# Side-chain edits in a nanobody directed at ribonuclease P protein component 2

The target is ribonuclease P protein component 2 from Methanobacteriales.

Target sequence: MKILPPTLRVPRRYIAFEVISERELSREELVSLIWDSCLKLHGECETSNFRLWLMKLWRFDFPDAVRVRGILQCQRGYERRVMMALTCAHHHSGVRVAIHILGLSGTIRSATQKFIKPSKKDKY

Starting nanobody, numbered sequentially along the chain: QWQLVESGGGLVQAGGSLRLSCTASGFTVSTRLTGWYRQTAGNEREWVAFIFSDGSPLYADSVKGRFTISRDNAKNTVYLQMNSLKPEDTAVYYCATLSTSGPLEMSWGQGTPVTVSS

The two are predicted to dock like this:
């Protein structure tokens, strides 16, 4: 079901992802990683249709790795191709990386609430 | 504000070679995708080659085996070595880089014309 007719706006989708890397990658390095991954799998023509936009990033440090969670906007209908390309990444900027898909959502708010800042519930 | 400045275009006979240069200012070429497009009169721009941040190249099928993209990080410059040139390689060649501040889109320099005569 649509809130707005497709002819009035181009639908977007939001991919929540996590990058695990041996060192901290800058925002520019992360954008490059995303774009390079898509180009390597799909080529320039198809990648230009994804309409990618890196929306937000959150950084977490662990003793053995850096984790960055983020929200990537893409055009509706391309989310599977984008997600496949991201999961193929294994190196960038001289270090090992791994990208995990956390989930997919129709809004930034929903993606953030569900996948980026999960609540921790206390249990007895 | 960043810039891309192309140079090295000119007139060459078929079978010949040219090396195009693209010098960047305002950003570091090793940190973002940089590459080349070309355009003939009356046509859309055609992708030619990219160099990834890790230094690995990607080529359009029409230029594989004839063109080589490379990067000199000390000079902040990307090169396109064009060998075995054909008349159909005649075009304006544009250096391009990925814009990272909004939607991911390619942005271009001013272009350098290449003419390959038979």
């Amino acid at each position: 079901m649509k809130i707005l007719p497709p002819t009035l706006r181009v639908p977007r989708r939001y991919i929540a992802f996590e990058v695990i890397s041996e060192r901290e990658l800058s925002r520019e390095e992360l954008v490059s990683l995303i774009w390079d991954s898509c180009l390597k799998l799909h080529g320039e023509c198809e990648t230009s249709n994804f309409r990618l936009w890196l929306m937000k990033l959150w950084r977490f440090d662990f003793p053995d790795a850096v984790r960055v969670r983020g929200i990537l906007q893409c055009q509706r209908g391309y989310e599977r191709r984008v997600m496949m390309a991201l999961t193929c990444a294994h190196h960038h900027s001289g270090v090992r990386v791994a990208i995990h898909i956390l989930g997919l959502s129709g809004t930034i708010r929903s993606a953030t609430q569900k996948f980026i800042k999960p609540s921790k519930k206390d249990k007895y | 504000q960043w810039q891309l400045v192309e140079s090295g275009g000119g007139l060459v006979q078929a079978g010949g070679s040219l090396r195009l240069s693209c010098t960047a200012s305002g950003f570091t070429v090793s940190t973002r995708l940089t590459g080349w497009y070309r355009q003939t009169a009356g046509n859309e721009r055609e992708w030619v080659a990219f160099i990834f941040s890790d230094g690995s190249p990607l080529y359009a099928d029409s230029v594989k085996g004839r063109f080589t993209i490379s990067r000199d990080n000390a000079k902040n410059t990307v090169y396109l070595q064009m060998n075995s040139l054909k008349p159909e390689d005649t075009a304006v060649y544009y250096c391009a880089t990925l814009s990272t501040s909004g939607p991911l889109e390619m942005s271009w320099g001013q272009g350098t014309p290449v003419t390959v005569s038979s």

All structures and binding changes come from a model's prediction of each variant's interface, and none is measured.

## 1. R32Q

The edit R32Q, in the binder's CDR1, is predicted to weaken binding greatly. In the starting design, Arg32 forms a salt bridge with Glu28 on a target helix. Glutamine remains polar but has no charge, and the variant cannot be placed on the target with confidence. Loss of the charge pair is the likely cause, and the starting design remains the current lead.

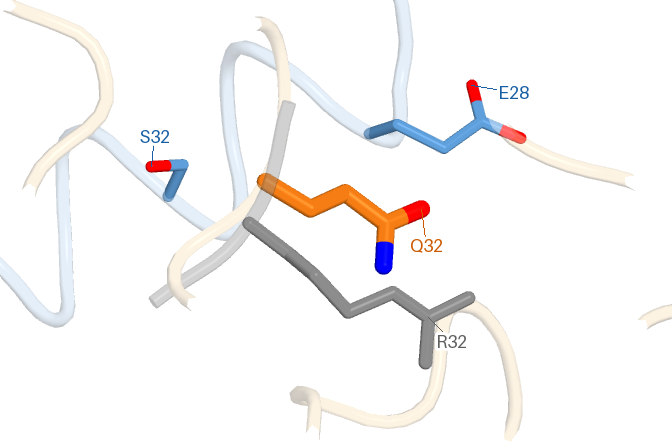
R32Q is shown with target Glu28 and Ser32, with the old side chain in gray, the new one in orange and target residues in blue. Only one of the repeated predictions is pictured each time, with dashes for its possible hydrogen bonds; some don't hold up in repeat predictions, and the text doesn't count them.

## 2. T31E and F50D

Combining T31E in CDR1 with F50D in CDR2 gives a large predicted loss. In the current lead, Thr31 rests against and hydrogen-bonds to target Glu28, and its backbone bonds to target Ser32. Binder Phe50 lies against target Leu39 and Glu44. The variant has no reliable modelled arrangement. Each edit brings a negative charge near a target glutamate, so repulsion is plausible at either site, and neither edit is kept.

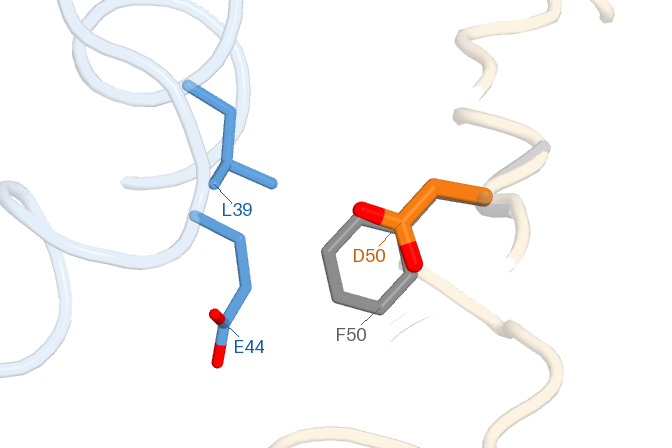
F50D is shown with target Leu39 and Glu44, with the variant overlaid on the earlier design's pose.

## 3. T31F

With T31F alone, computed binding stays about the same. Phenylalanine gives up threonine's hydrogen bonds and only grazes target Glu28 and Ser32, while binder Tyr37 loses its packing against target Glu44. The bonds made by Thr31 therefore appear to contribute little. The current lead is unchanged.

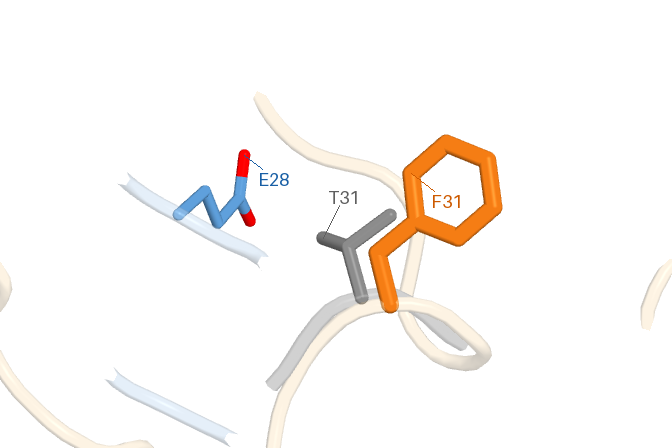
T31F is shown beside target Glu28.

## 4. S56D and L98W

Together, S56D in CDR2 and L98W in CDR3 are predicted to destabilize the complex. Beforehand, Ser56 makes only marginal contact with target Lys40, whereas Leu98 sits against target Val31 and Trp35. Tryptophan may be too bulky for that space beside the helix, but the variant's placement is uncertain and the aspartate could also be responsible. Both edits are dropped.

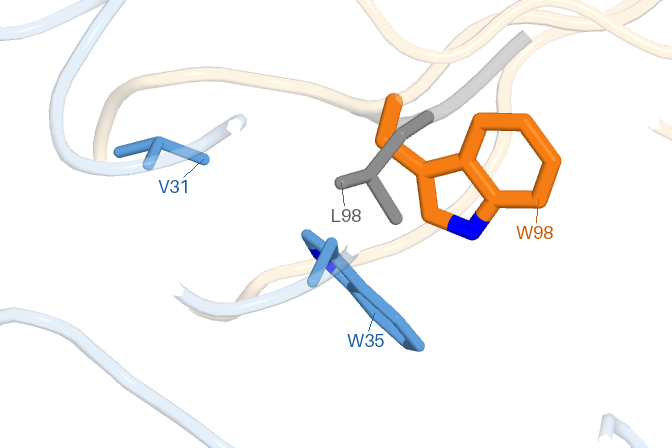
L98W is shown with target Val31 and Trp35.

## 5. L104N

Computed binding goes down with the CDR3 edit L104N. Leu104 nestles among target Val31, Trp35 and Leu52, and shares a main-chain hydrogen bond with that leucine. No dependable complex emerges for the variant. Asparagine is close to leucine in size, which suggests that the difficulty lies in putting a polar amide among nonpolar side chains. The current lead keeps leucine.

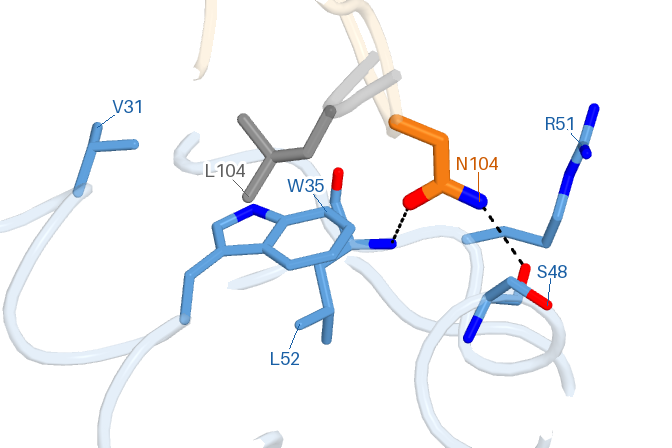
L104N is shown with target Val31, Trp35, Ser48, Arg51 and Leu52.

## 6. L104F

At the same position, L104F is predicted to strengthen binding greatly. Phe104 preserves leucine's contacts, including the main-chain hydrogen bond, and also reaches target Ile34, Trp53 and Leu54. It seems to fit more fully into a hydrophobic pocket between the target's helix and strand. Binder Tyr37 again loses its packing against target Glu44, apparently a tolerable cost. This design becomes the current lead.

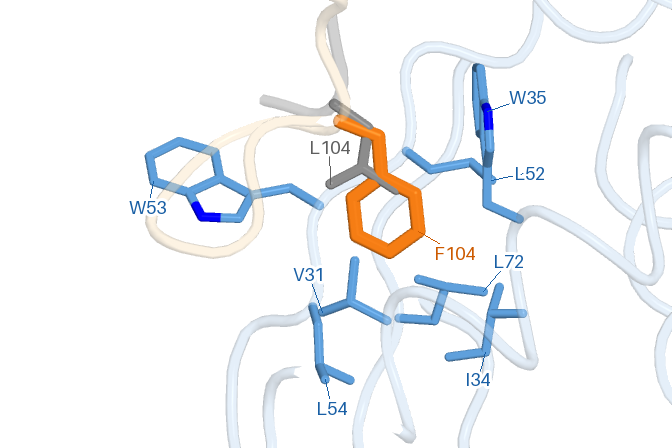
L104F is shown with target Val31, Ile34, Trp35, Leu52, Trp53, Leu54 and Leu72.

## 7. F52E and S53Q

The adjacent CDR2 edits F52E and S53Q send computed binding sharply down. In the current lead, Phe52 covers target Asp36, Leu39 and Lys40, and binder Ser53 hydrogen-bonds to the same aspartate. The variant finds no well-defined position on the target. Glutamate replaces a broad nonpolar surface with a charge that may repel Asp36, and glutamine may be too long to reproduce serine's bond. These effects cannot be separated, and neither edit is carried forward.

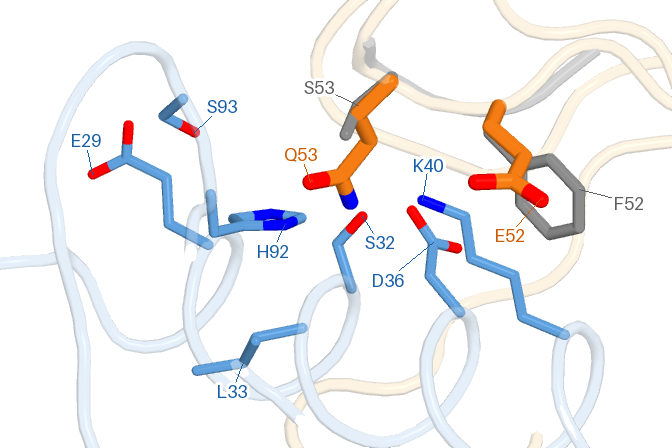
F52E and S53Q are overlaid on the earlier design's pose, with target Glu29, Ser32, Leu33, Asp36, Lys40, His92 and Ser93.

## 8. S53N

The single edit S53N gives a predicted loss. The hydrogen bond from Ser53 to target Asp36 disappears, and Asn53 instead leans on His92 in a target loop and bonds to target Ser93. The new contacts seem not to compensate, suggesting that the bond to Asp36 is the more valuable one. Serine stays in the current lead.

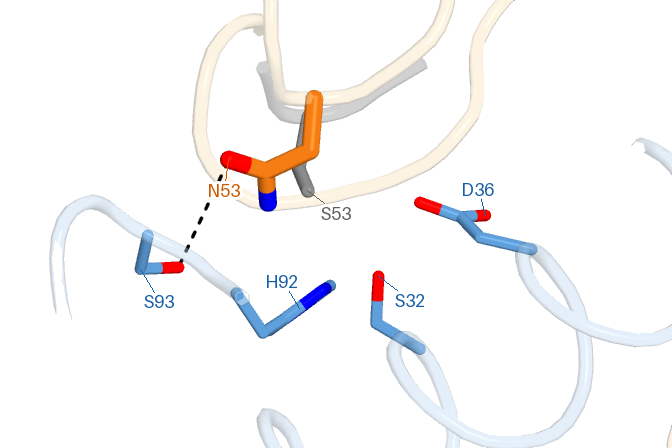
S53N is shown with target Ser32, Asp36, His92 and Ser93.

## 9. F52D and G102R

Pairing F52D in CDR2 with G102R in CDR3 is predicted to destabilize the complex severely. The first edit removes the ring that covers target Asp36, Leu39 and Lys40. The second puts a long, charged side chain where glycine only brushes target Trp53. The resulting geometry is too uncertain to interpret. As in design 7, an acid near target Asp36 is a plausible liability, although neither design isolates it. The current lead stands.

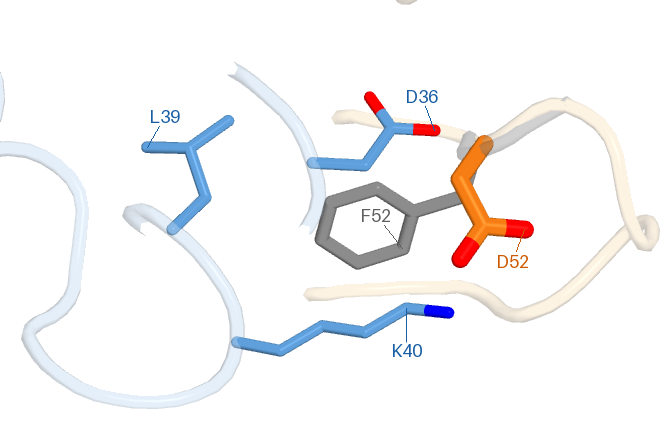
F52D is overlaid on the earlier design's pose, with target Asp36, Leu39 and Lys40.

## 10. F104Y

The edit F104Y, which adds a hydroxyl to the CDR3 ring, produces a large predicted loss. Tyr104 still touches target Val31, Trp35, Trp53 and Leu54, and gains a hydrogen bond to the Leu54 backbone. However, it loses the packing against target Ile34 and Leu52, along with the main-chain bond to Leu52. Binder Leu33 also loses its hold on target Trp35, as does binder Leu98 on target Val31. Accommodating a polar group in this pocket probably shifts the ring and its neighbours, and Phe104 is retained.

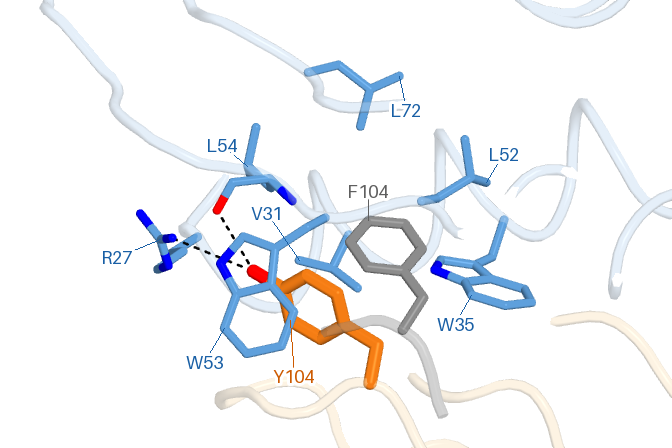
F104Y is shown with target Arg27, Val31, Trp35, Leu52, Trp53, Leu54 and Leu72.

## 11. L58R and L98A

Computed binding goes up when L58R in CDR2 accompanies L98A in CDR3. Position 58 stays peripheral, with leucine skimming target Leu39 and arginine skimming target Lys40. Ala98 keeps leucine's contact with target Trp35 but no longer reaches Val31.

Elsewhere, the backbone of binder Ser99 gains a hydrogen bond to target Trp35, and binder Tyr37 settles back against target Glu44. Binder Leu33, Thr100 and Phe104 lose packing against target Trp35, Val31 and Leu54, respectively. A smaller residue at 98 may let CDR3 sit more favorably, while arginine may suit the acidic surface nearby, so neither edit can take sole credit. Both enter the current lead.

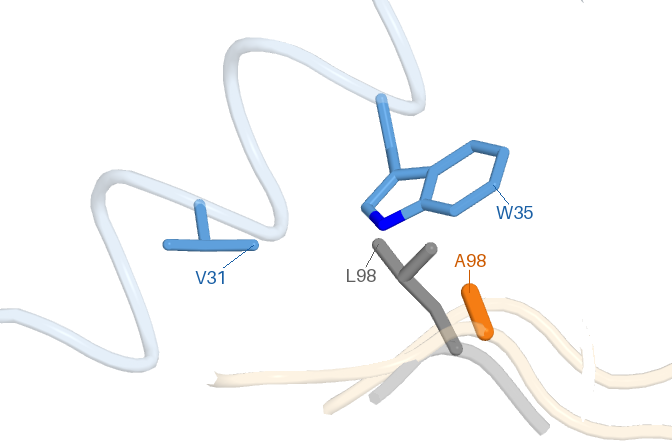
L98A is shown with target Val31 and Trp35.

## 12. S53K

In CDR2, S53K is predicted to weaken binding substantially. It removes the hydroxyl that bonds to target Asp36, and the model yields no trustworthy placement. Although lysine could in principle pair with aspartate, its length probably does not suit a site where serine already reaches that partner. The edit is set aside.

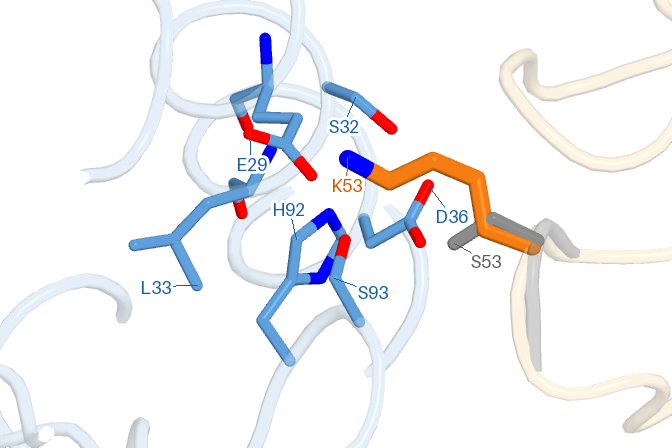
S53K is overlaid on the earlier design's pose, with target Glu29, Ser32, Leu33, Asp36, His92 and Ser93.

## 13. F50W

The CDR2 edit F50W leaves predicted binding essentially unchanged. Trp50 maintains phenylalanine's contacts with target Leu39 and Glu44 and extends to Gly43, but binder Tyr37 loses its hydrogen bond to target Glu44. The added surface and the lost bond may roughly cancel. The current lead keeps Phe50.

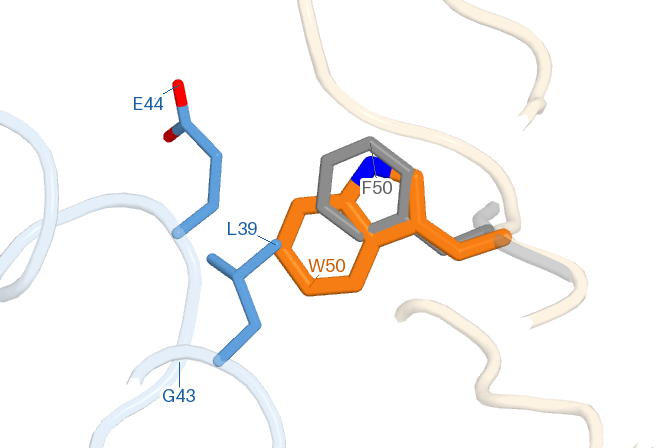
F50W is shown with target Leu39, Gly43 and Glu44.

## 14. S53T

The edit S53T is predicted to stabilize the complex. Threonine retains serine's hydrogen bond to target Asp36, adds a bond from its own backbone to that residue, and rests against target His92. Unlike the longer replacements, it keeps a hydroxyl close to the main chain, and its extra methyl group plausibly adds packing and steadies CDR2. This design becomes the current lead.

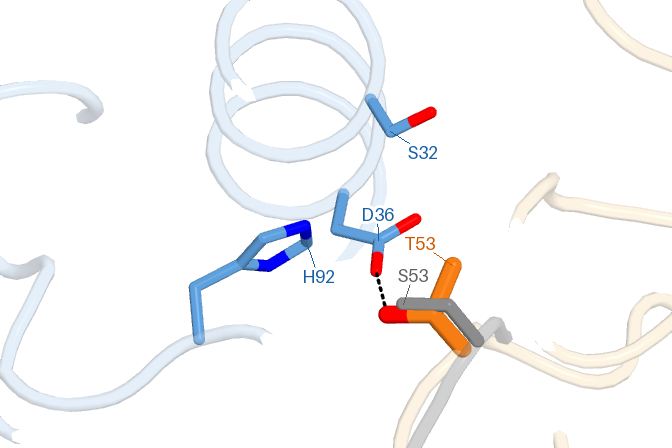
S53T is shown with target Ser32, Asp36 and His92.

## 15. F104I

With F104I in CDR3, computed binding holds about level. In the current lead, Phe104 contacts target Val31, Ile34, Trp35, Leu52, Trp53 and Leu72. Isoleucine keeps only Val31, Trp35 and Leu52, together with the main-chain bond. Binder Arg58 gains a hydrogen bond to the backbone of target Lys40, and the backbone of binder Gly102 bonds to target Trp53, while binder Ser99 loses its bond to target Trp35.

These adjustments may offset the reduced packing, so an aromatic ring appears dispensable in this background. The pocket contacts alone do not explain why isoleucine matches phenylalanine here when leucine falls far short earlier. The current lead retains Phe104.

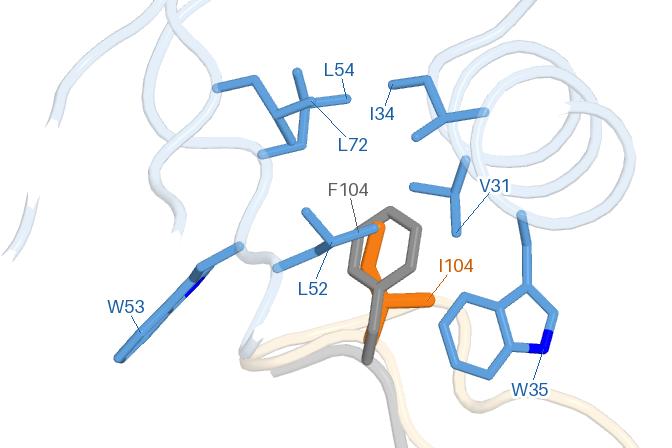
F104I is shown with target Val31, Ile34, Trp35, Leu52, Trp53, Leu54 and Leu72.

## What the predictions favor

The best design overall is design 14, which carries S53T, L58R, L98A and L104F. Its interface is modelled with confidence, and its predicted binding is far stronger than that of the starting nanobody.

Final sequence: QWQLVESGGGLVQAGGSLRLSCTASGFTVSTRLTGWYRQTAGNEREWVAFIFTDGSPRYADSVKGRFTISRDNAKNTVYLQMNSLKPEDTAVYYCATASTSGPFEMSWGQGTPVTVSS

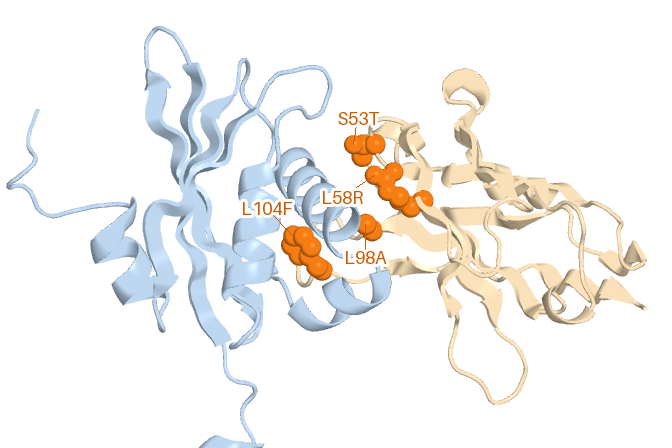
The final complex shows the target in pale blue and the binder in pale orange, with side chains that differ from the start as orange spheres.

The predictions favor a binder that covers the target's helical surface from Val31 to Glu44 and reaches into the pocket beside Trp35 and Leu52. Binder position 104 occupies that pocket and calls for a substantial, wholly nonpolar side chain. Phenylalanine serves well, isoleucine is comparable in the final background, and asparagine and tyrosine are disfavored. Nearby, alanine at 98 is favored and tryptophan disfavored, though each is seen only alongside another edit.

In CDR2, position 53 favors a short, hydroxyl-bearing residue that bonds to target Asp36, with threonine ahead of serine. Aromatic residues at binder positions 50 and 52 cover target Leu39, and tryptophan is tolerated at 50. Binder Asp54 pairs with target Lys40, and framework Tyr37 and Trp47 meet target Glu44, although no edit tests these residues. In CDR1, position 31 tolerates phenylalanine, while Arg32 is best retained, even though its starting salt bridge is not among the final contacts.

The predictions argue against polar groups in the hydrophobic pocket and against longer side chains at binder position 53. On the weaker evidence of paired edits, they also argue against acidic residues facing target Glu28, Asp36 or Glu44.